# Pairing a minibinder with a death-on-curing toxin

The chemical problem at this site is that oil and charge sit side by side. The target's helices present valines, leucines and a tryptophan, threaded among arginines, lysines and aspartates. A binder has to cover the nonpolar surface while leaving those charges either a partner or access to water.

Our target is a type II toxin-antitoxin system death-on-curing family toxin from Nocardia, possibly one domain of it: MTEYLTVGDLLKVNAAVLGAEWPAIRDAGLVAAAAARPAATVFGEDAYPDLAGKVAAMMHSLVRSHPFLDGNKRTGWVAARLLARLNDHTIALTENEAFDLVVELAAVDTEVPALAKRLKVEPIT

We start from this 82-residue minibinder: MSDEEFRERYRRAFRRAAGDVDVDDLIDRLLNAEDFLDDFGNEALDVFDEILRRVPRELRRELIDAFLEFAAEYNRRKKRRR

All structures and outcomes here are computed, so the verdicts reflect predicted interface quality rather than measured affinity.

The binder meets the target with a loop, which carries Leu37 and Phe40, and with helices 3 and 4. In each round a script makes one or more mutations in the binder, and we compare the result with the parent, the best design so far.

## Helix 4 and the loop

Round 1 tries D49E+L68R+A71Y, and it comes out far behind in the prediction. In the parent, binder Asp49 forms a salt bridge with target Arg85, Leu68 rests on target Lys12 and Val13, and Ala71 just grazes target Ala16. The variant has no reliable pose, so we cannot read its contacts. A positive charge beside a lysine and a bulky ring in place of a methyl group are both plausible liabilities.

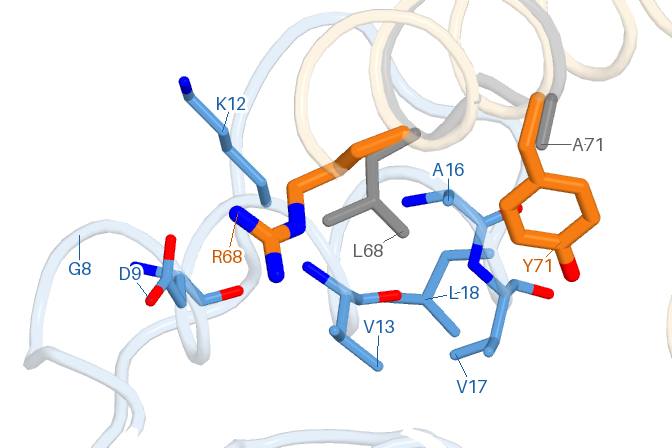
L68R and A71Y, overlaid on the parent's pose near target Lys12, Val13 and Ala16, with old side chains gray, new ones orange and target residues blue. Only one of the repeated predictions is pictured each time, with dashes for its possible hydrogen bonds; only those that persist from model to model count as bonds in the text.

In round 2, D38E+F40I+L68K is predicted to be severely damaging, again with no dependable pose. Binder Asp38 only brushes target Arg74 in the parent, but Phe40 nestles among target Lys73, Arg74, Trp77, Phe99 and Val102. Isoleucine may fill that space poorly, and lysine again puts charge at position 68. We cannot separate the effects.

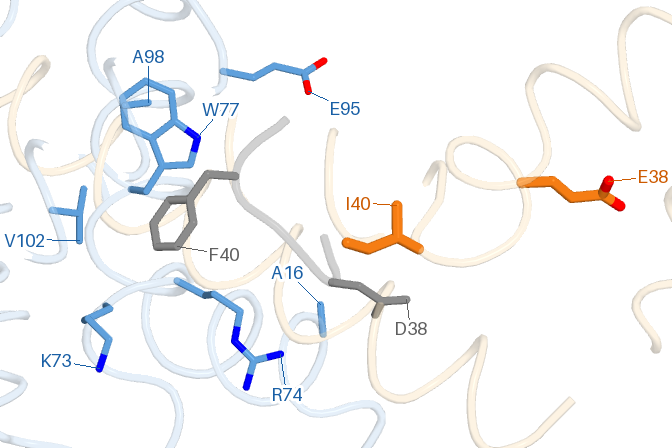
F40I and D38E, overlaid on the parent's pose near target Lys73, Arg74, Trp77 and Val102.

Round 3 brings F40L+R61L+K79W, which also falls far behind in the prediction. Binder Leu40 keeps much of the ring's neighborhood but loses target Lys73. Leu61 trades a salt bridge with target Asp9 for contact with target Leu86. Trp79 hardly reaches target Leu18 and Gly19, where lysine had a hydrogen bond to the Leu18 backbone. The lost polar contacts may add to any cost in the loop.

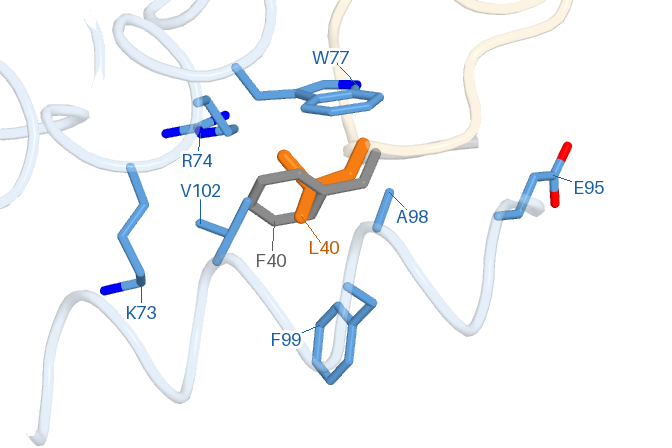
F40L among target Lys73, Arg74, Trp77, Phe99 and Val102.

Round 4 takes F40L alone, and the predicted damage is still large. The leucine touches target Arg74, Trp77 and Phe99 but lets go of Lys73 and Val102. Farther off, binder Asp65 loses its salt bridge with target Lys12. This parent seems to need the broad aromatic face of phenylalanine, and F40L could by itself account for the previous result.

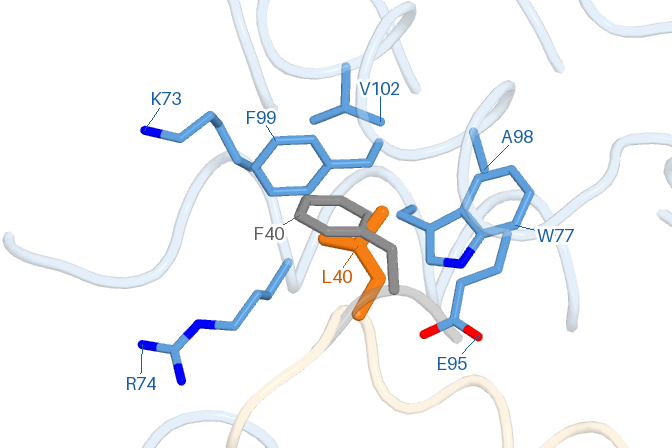
F40L on its own, with target Lys73, Trp77, Phe99 and Val102.

## Along helices 3 and 4

Round 5 makes R57Q, which is predicted to be tolerated, with no real change. Glutamine gives up the salt bridge to target Asp88, keeps the hydrogen bond to the backbone of target Leu86, and touches target Glu3. The charge looks dispensable, perhaps because binder Arg60 also pairs with Asp88. With nothing gained, the parent stays.

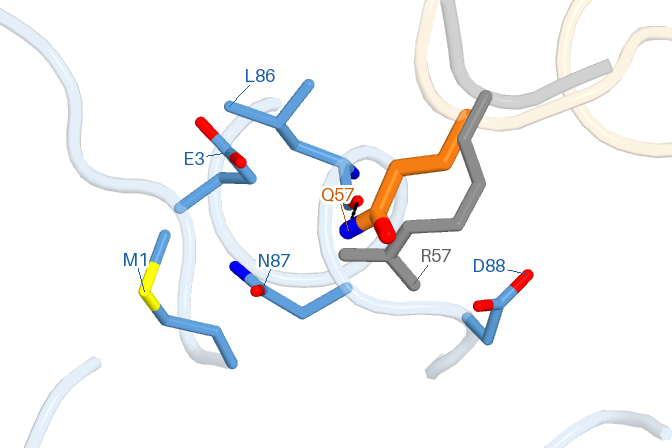
R57Q near target Glu3, Leu86 and Asp88.

For round 6 we have L45D+D49E+L52Q, and the prediction puts it a long way behind. Binder Leu45 lay against target Val78 and Arg81; aspartate leaves the valine and forms salt bridges with target Arg81 and Arg85. Gln52 adds hydrogen bonds to Arg85, where leucine simply packed. But Glu49 loses its bridge to Arg85, binder Asp46 loses its bridge to Arg81, and binder Phe48 leaves target Leu82. The new polar contacts apparently fail to repay the old pairings and the nonpolar cover.

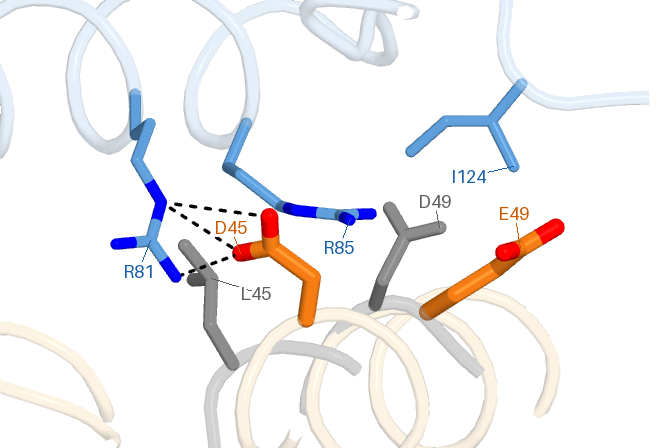
L45D and D49E near target Arg81, Arg85 and Ile124, with the old binder overlaid on the new pose.

Round 7, R76F, is predicted to be damaging. The ring lies along target Gly19, Ala20 and Glu21, but cannot make arginine's hydrogen bond to the Ala20 backbone. Binder Leu37 also slips off target Val17. This target loop may simply offer a rigid aromatic group too little shelter.

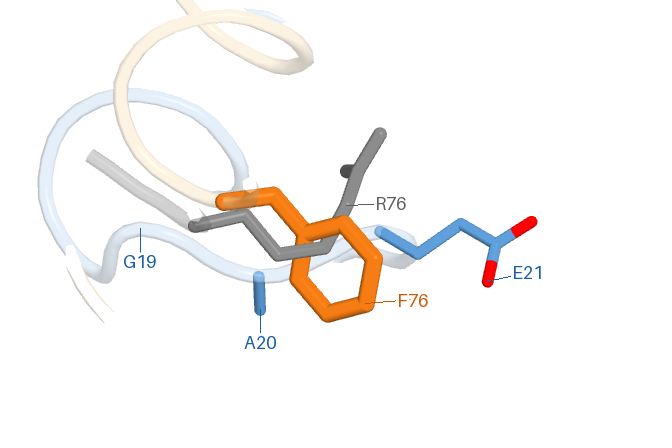
R76F beside target Gly19, Ala20 and Glu21.

Round 8 makes I64M, and it comes out ahead in the prediction. Isoleucine touched only target Leu82. The longer, unbranched methionine keeps that contact and reaches target Leu5, Asp9 and Leu86, probably filling space that isoleucine left open. The gain comes even though binder Asp49 exchanges its salt bridge with target Arg85 for a backbone hydrogen bond. This design becomes the parent.

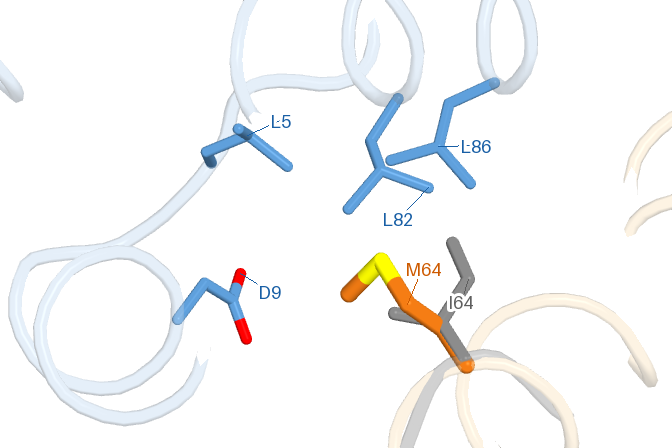
I64M among target Leu5, Asp9, Leu82 and Leu86.

## The loop and the binder's first helix

In round 9, L37E+F40L+R76M lands behind the new parent in the prediction. Binder Leu37 covered target Val17 and Val78, whereas glutamate merely skims target Arg74. Leu40 is almost out of contact, only brushing target Val78. Met76 extends arginine's contact with target Gly19 to Ala20 and Glu21. The loss of loop packing is the likeliest cause.

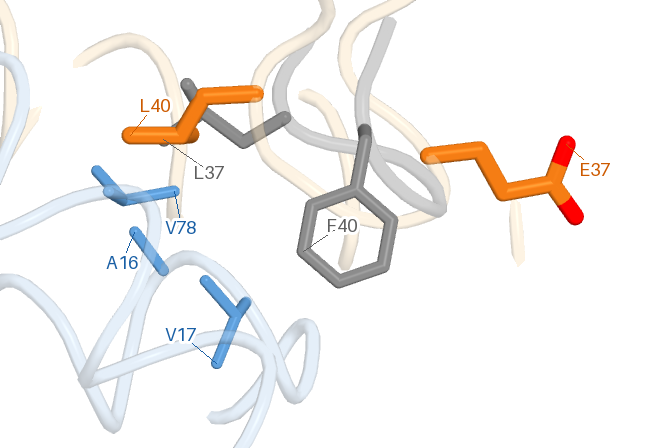
F40L and L37E with target Ala16, Val17 and Val78, the old binder overlaid on the new pose.

Round 10 combines L37I+D39E+L45Y, and the predicted effect is damaging. Ile37 keeps target Val17 but exchanges Val78 for Ala16. Glu39 now lies against target Arg74, and Tyr45 adds target Val78 to leucine's contact with Arg81. Meanwhile, the unchanged binder Phe40 moves toward target Ala98 and away from Lys73 and Arg74. Reasonable-looking neighbors may together be unseating the ring.

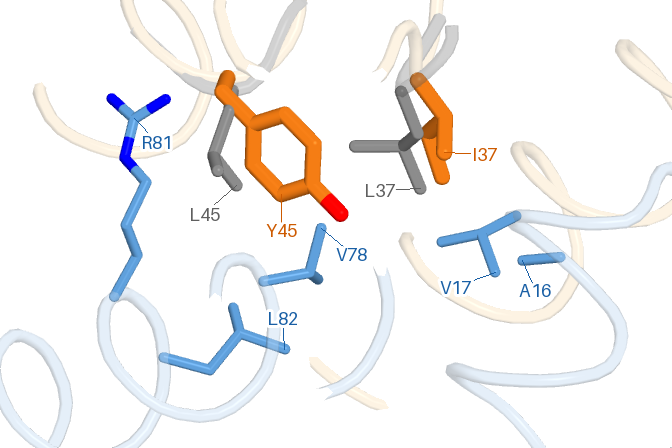
L37I and L45Y near target Ala16, Val17, Val78 and Arg81.

Round 11, A18L, comes out behind in the prediction. Neither side chain at this helix 1 position makes lasting contact with the target, yet binder Leu37 loses target Val17. Extra bulk might disturb the binder's own packing, but the contacts do not establish a cause.

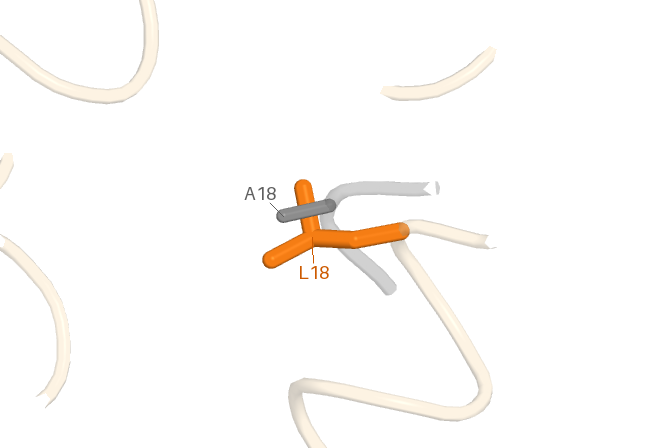
A18L, with no target residue close enough to be drawn.

## Helix 4 and the region around target Ala16

Round 12 introduces E62K+A72R+N75E, which is predicted to be advantageous. Binder Ala72 touched only target Ala16. Arginine stretches across target Ala15, Ala16 and Ala20 and donates a hydrogen bond to the Ala20 backbone. Glu75 gives up asparagine's hydrogen bond to the Ala16 backbone, and position 62 has no steady contact before or after. In the loop, binder Leu37 gains target Ala16, and binder Asn42 hydrogen-bonds to target Trp77. Arg72 is the tempting explanation, but we cannot credit it alone. All three mutations pass into the new parent.

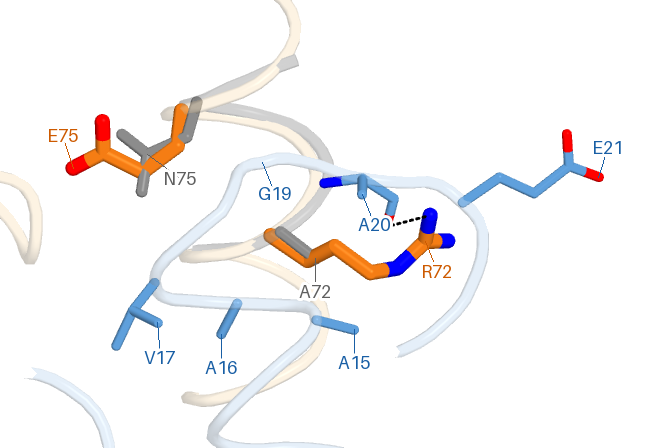
A72R and N75E near target Ala15, Ala16, Gly19 and Ala20.

Round 13 returns to F40L, and this time it is predicted to be tolerated, finishing about level. Leucine loses target Lys73, Arg74 and Val102, but packs against Trp77, Ala98 and Phe99 and preserves the backbone hydrogen bond with Trp77. Binder Asp38 gains a backbone hydrogen bond with target Arg74. Compare round 4: the same mutation has a very different cost, perhaps because the interface is now better supported elsewhere. The parent keeps Phe40.

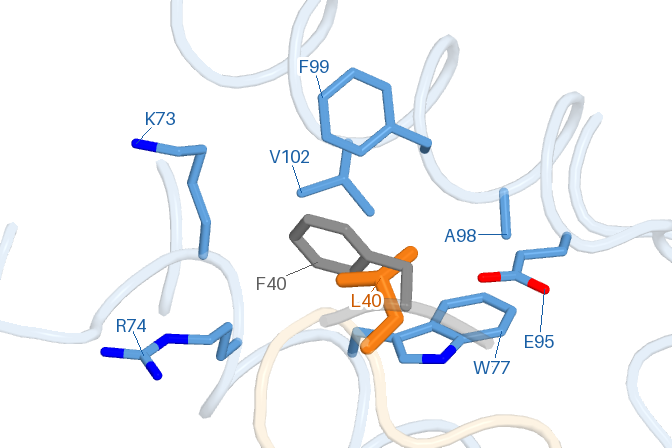
F40L near target Trp77, Ala98 and Phe99.

In round 14, L37H+D46S+R72A is predicted to do heavy damage. His37 holds no steady contact where leucine covered target Ala16 and Val17. Ser46 cannot replace aspartate's salt bridge with target Arg81, and Ala72 retreats to target Ala16 alone. Binder Phe40 and Asn42 also lose their hydrogen bonds with target Trp77. Separate parts of the interface weaken together, so this does not isolate the value of Arg72.

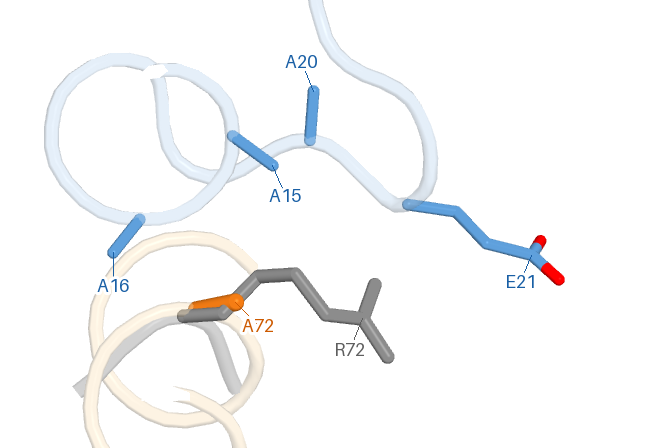
R72A beside target Ala15, Ala16 and Ala20.

## Across the loop and helices

Round 15 tries N32D+F40L+L52V, and the prediction places it behind. Position 32 has no lasting target contact either way. Leu40 packs much as in round 13, but without the backbone hydrogen bond to target Trp77. Val52 still touches target Arg85, though the backbone hydrogen bond seen with leucine is gone. Since this parent tolerates F40L alone, the cost probably comes from the other mutations or from the combination.

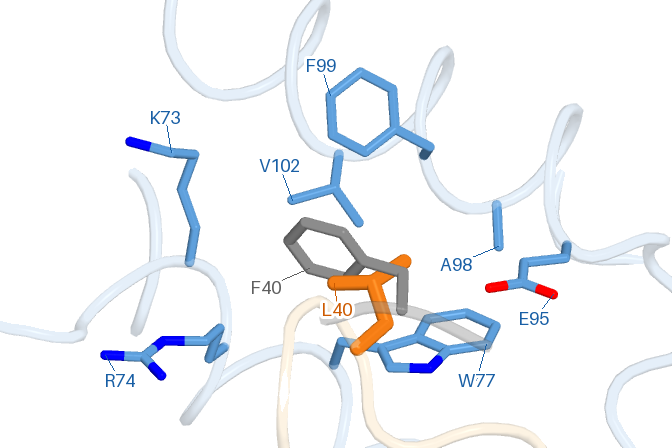
F40L, one of this round's mutations, with target Trp77, Ala98 and Phe99.

Round 16, R76M, makes essentially no difference in the prediction. In this parent, Arg76 only rests against target Gly19; methionine does the same and adds Ala20. A flexible chain may suit this edge better than the ring of round 7, although the parents differ. We keep arginine.

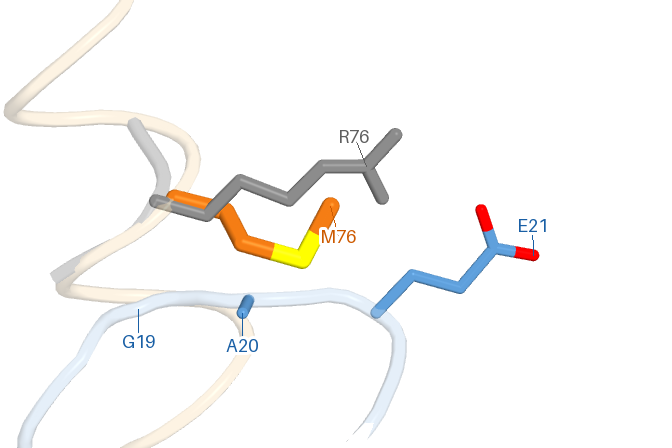
R76M beside target Gly19, Ala20 and Glu21.

Round 17 makes L37F+R53A+L68F, which is predicted to be damaging. Phe37 adds target Val78 to Ala16 and Val17, and Phe68 touches the same target Lys12, Val13 and Leu82 as leucine did. Ala53 loses arginine's packing on target Ile124 and its hydrogen bond to the backbone of target Thr125. Binder Met64 also pulls away from target Leu5 and Asp9, possibly crowded by Phe68 one turn along the helix. Either loss could contribute.

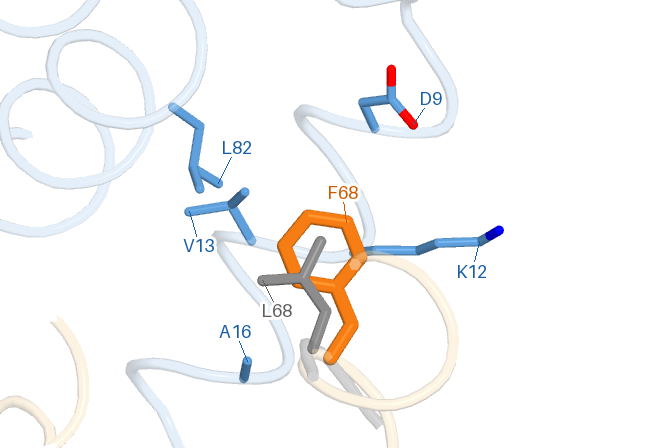
L68F among target Lys12, Val13 and Leu82.

## What this target wants

The best design is the parent from round 12, carrying E62K+I64M+A72R+N75E. It comes out far ahead of the start in the prediction, with a confidently modelled interface.

Its sequence is: MSDEEFRERYRRAFRRAAGDVDVDDLIDRLLNAEDFLDDFGNEALDVFDEILRRVPRELRRKLMDAFLEFAREYERRKKRRR

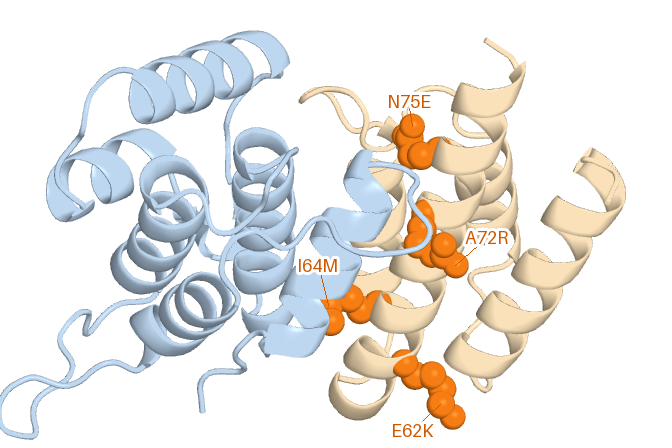
The final complex, with the target pale blue, the binder pale orange and side chains that differ from the start as orange spheres.

The predictions favor nonpolar side chains fitted closely to the target. The clearest case is flexible Met64, reaching toward target Leu5 and Leu82. Phe40 is the safer choice against target Trp77, Phe99 and Val102, since leucine is tolerated only in the later parent. Leucines at binder positions 37, 45, 52 and 68 complete the cover, though the evidence for them comes from combined mutations.

Around that packing, the favored design pairs binder Asp46 and Asp49 with target Arg81, Arg60 with target Asp88, Arg61 with target Asp9, and Asp65 with target Lys12. Binder Arg53 and Lys79 bond to the target's backbone, as does Arg72, which is favored in company with Lys62 and Glu75. There is latitude for glutamine at position 57 and methionine at 76.

The predictions argue against phenylalanine at 76, leucine in place of binder Ala18, and combinations that put charged or polar groups where the interface leucines sit. At this site, a new salt bridge or a larger ring is worth judging by what happens to the contacts around it.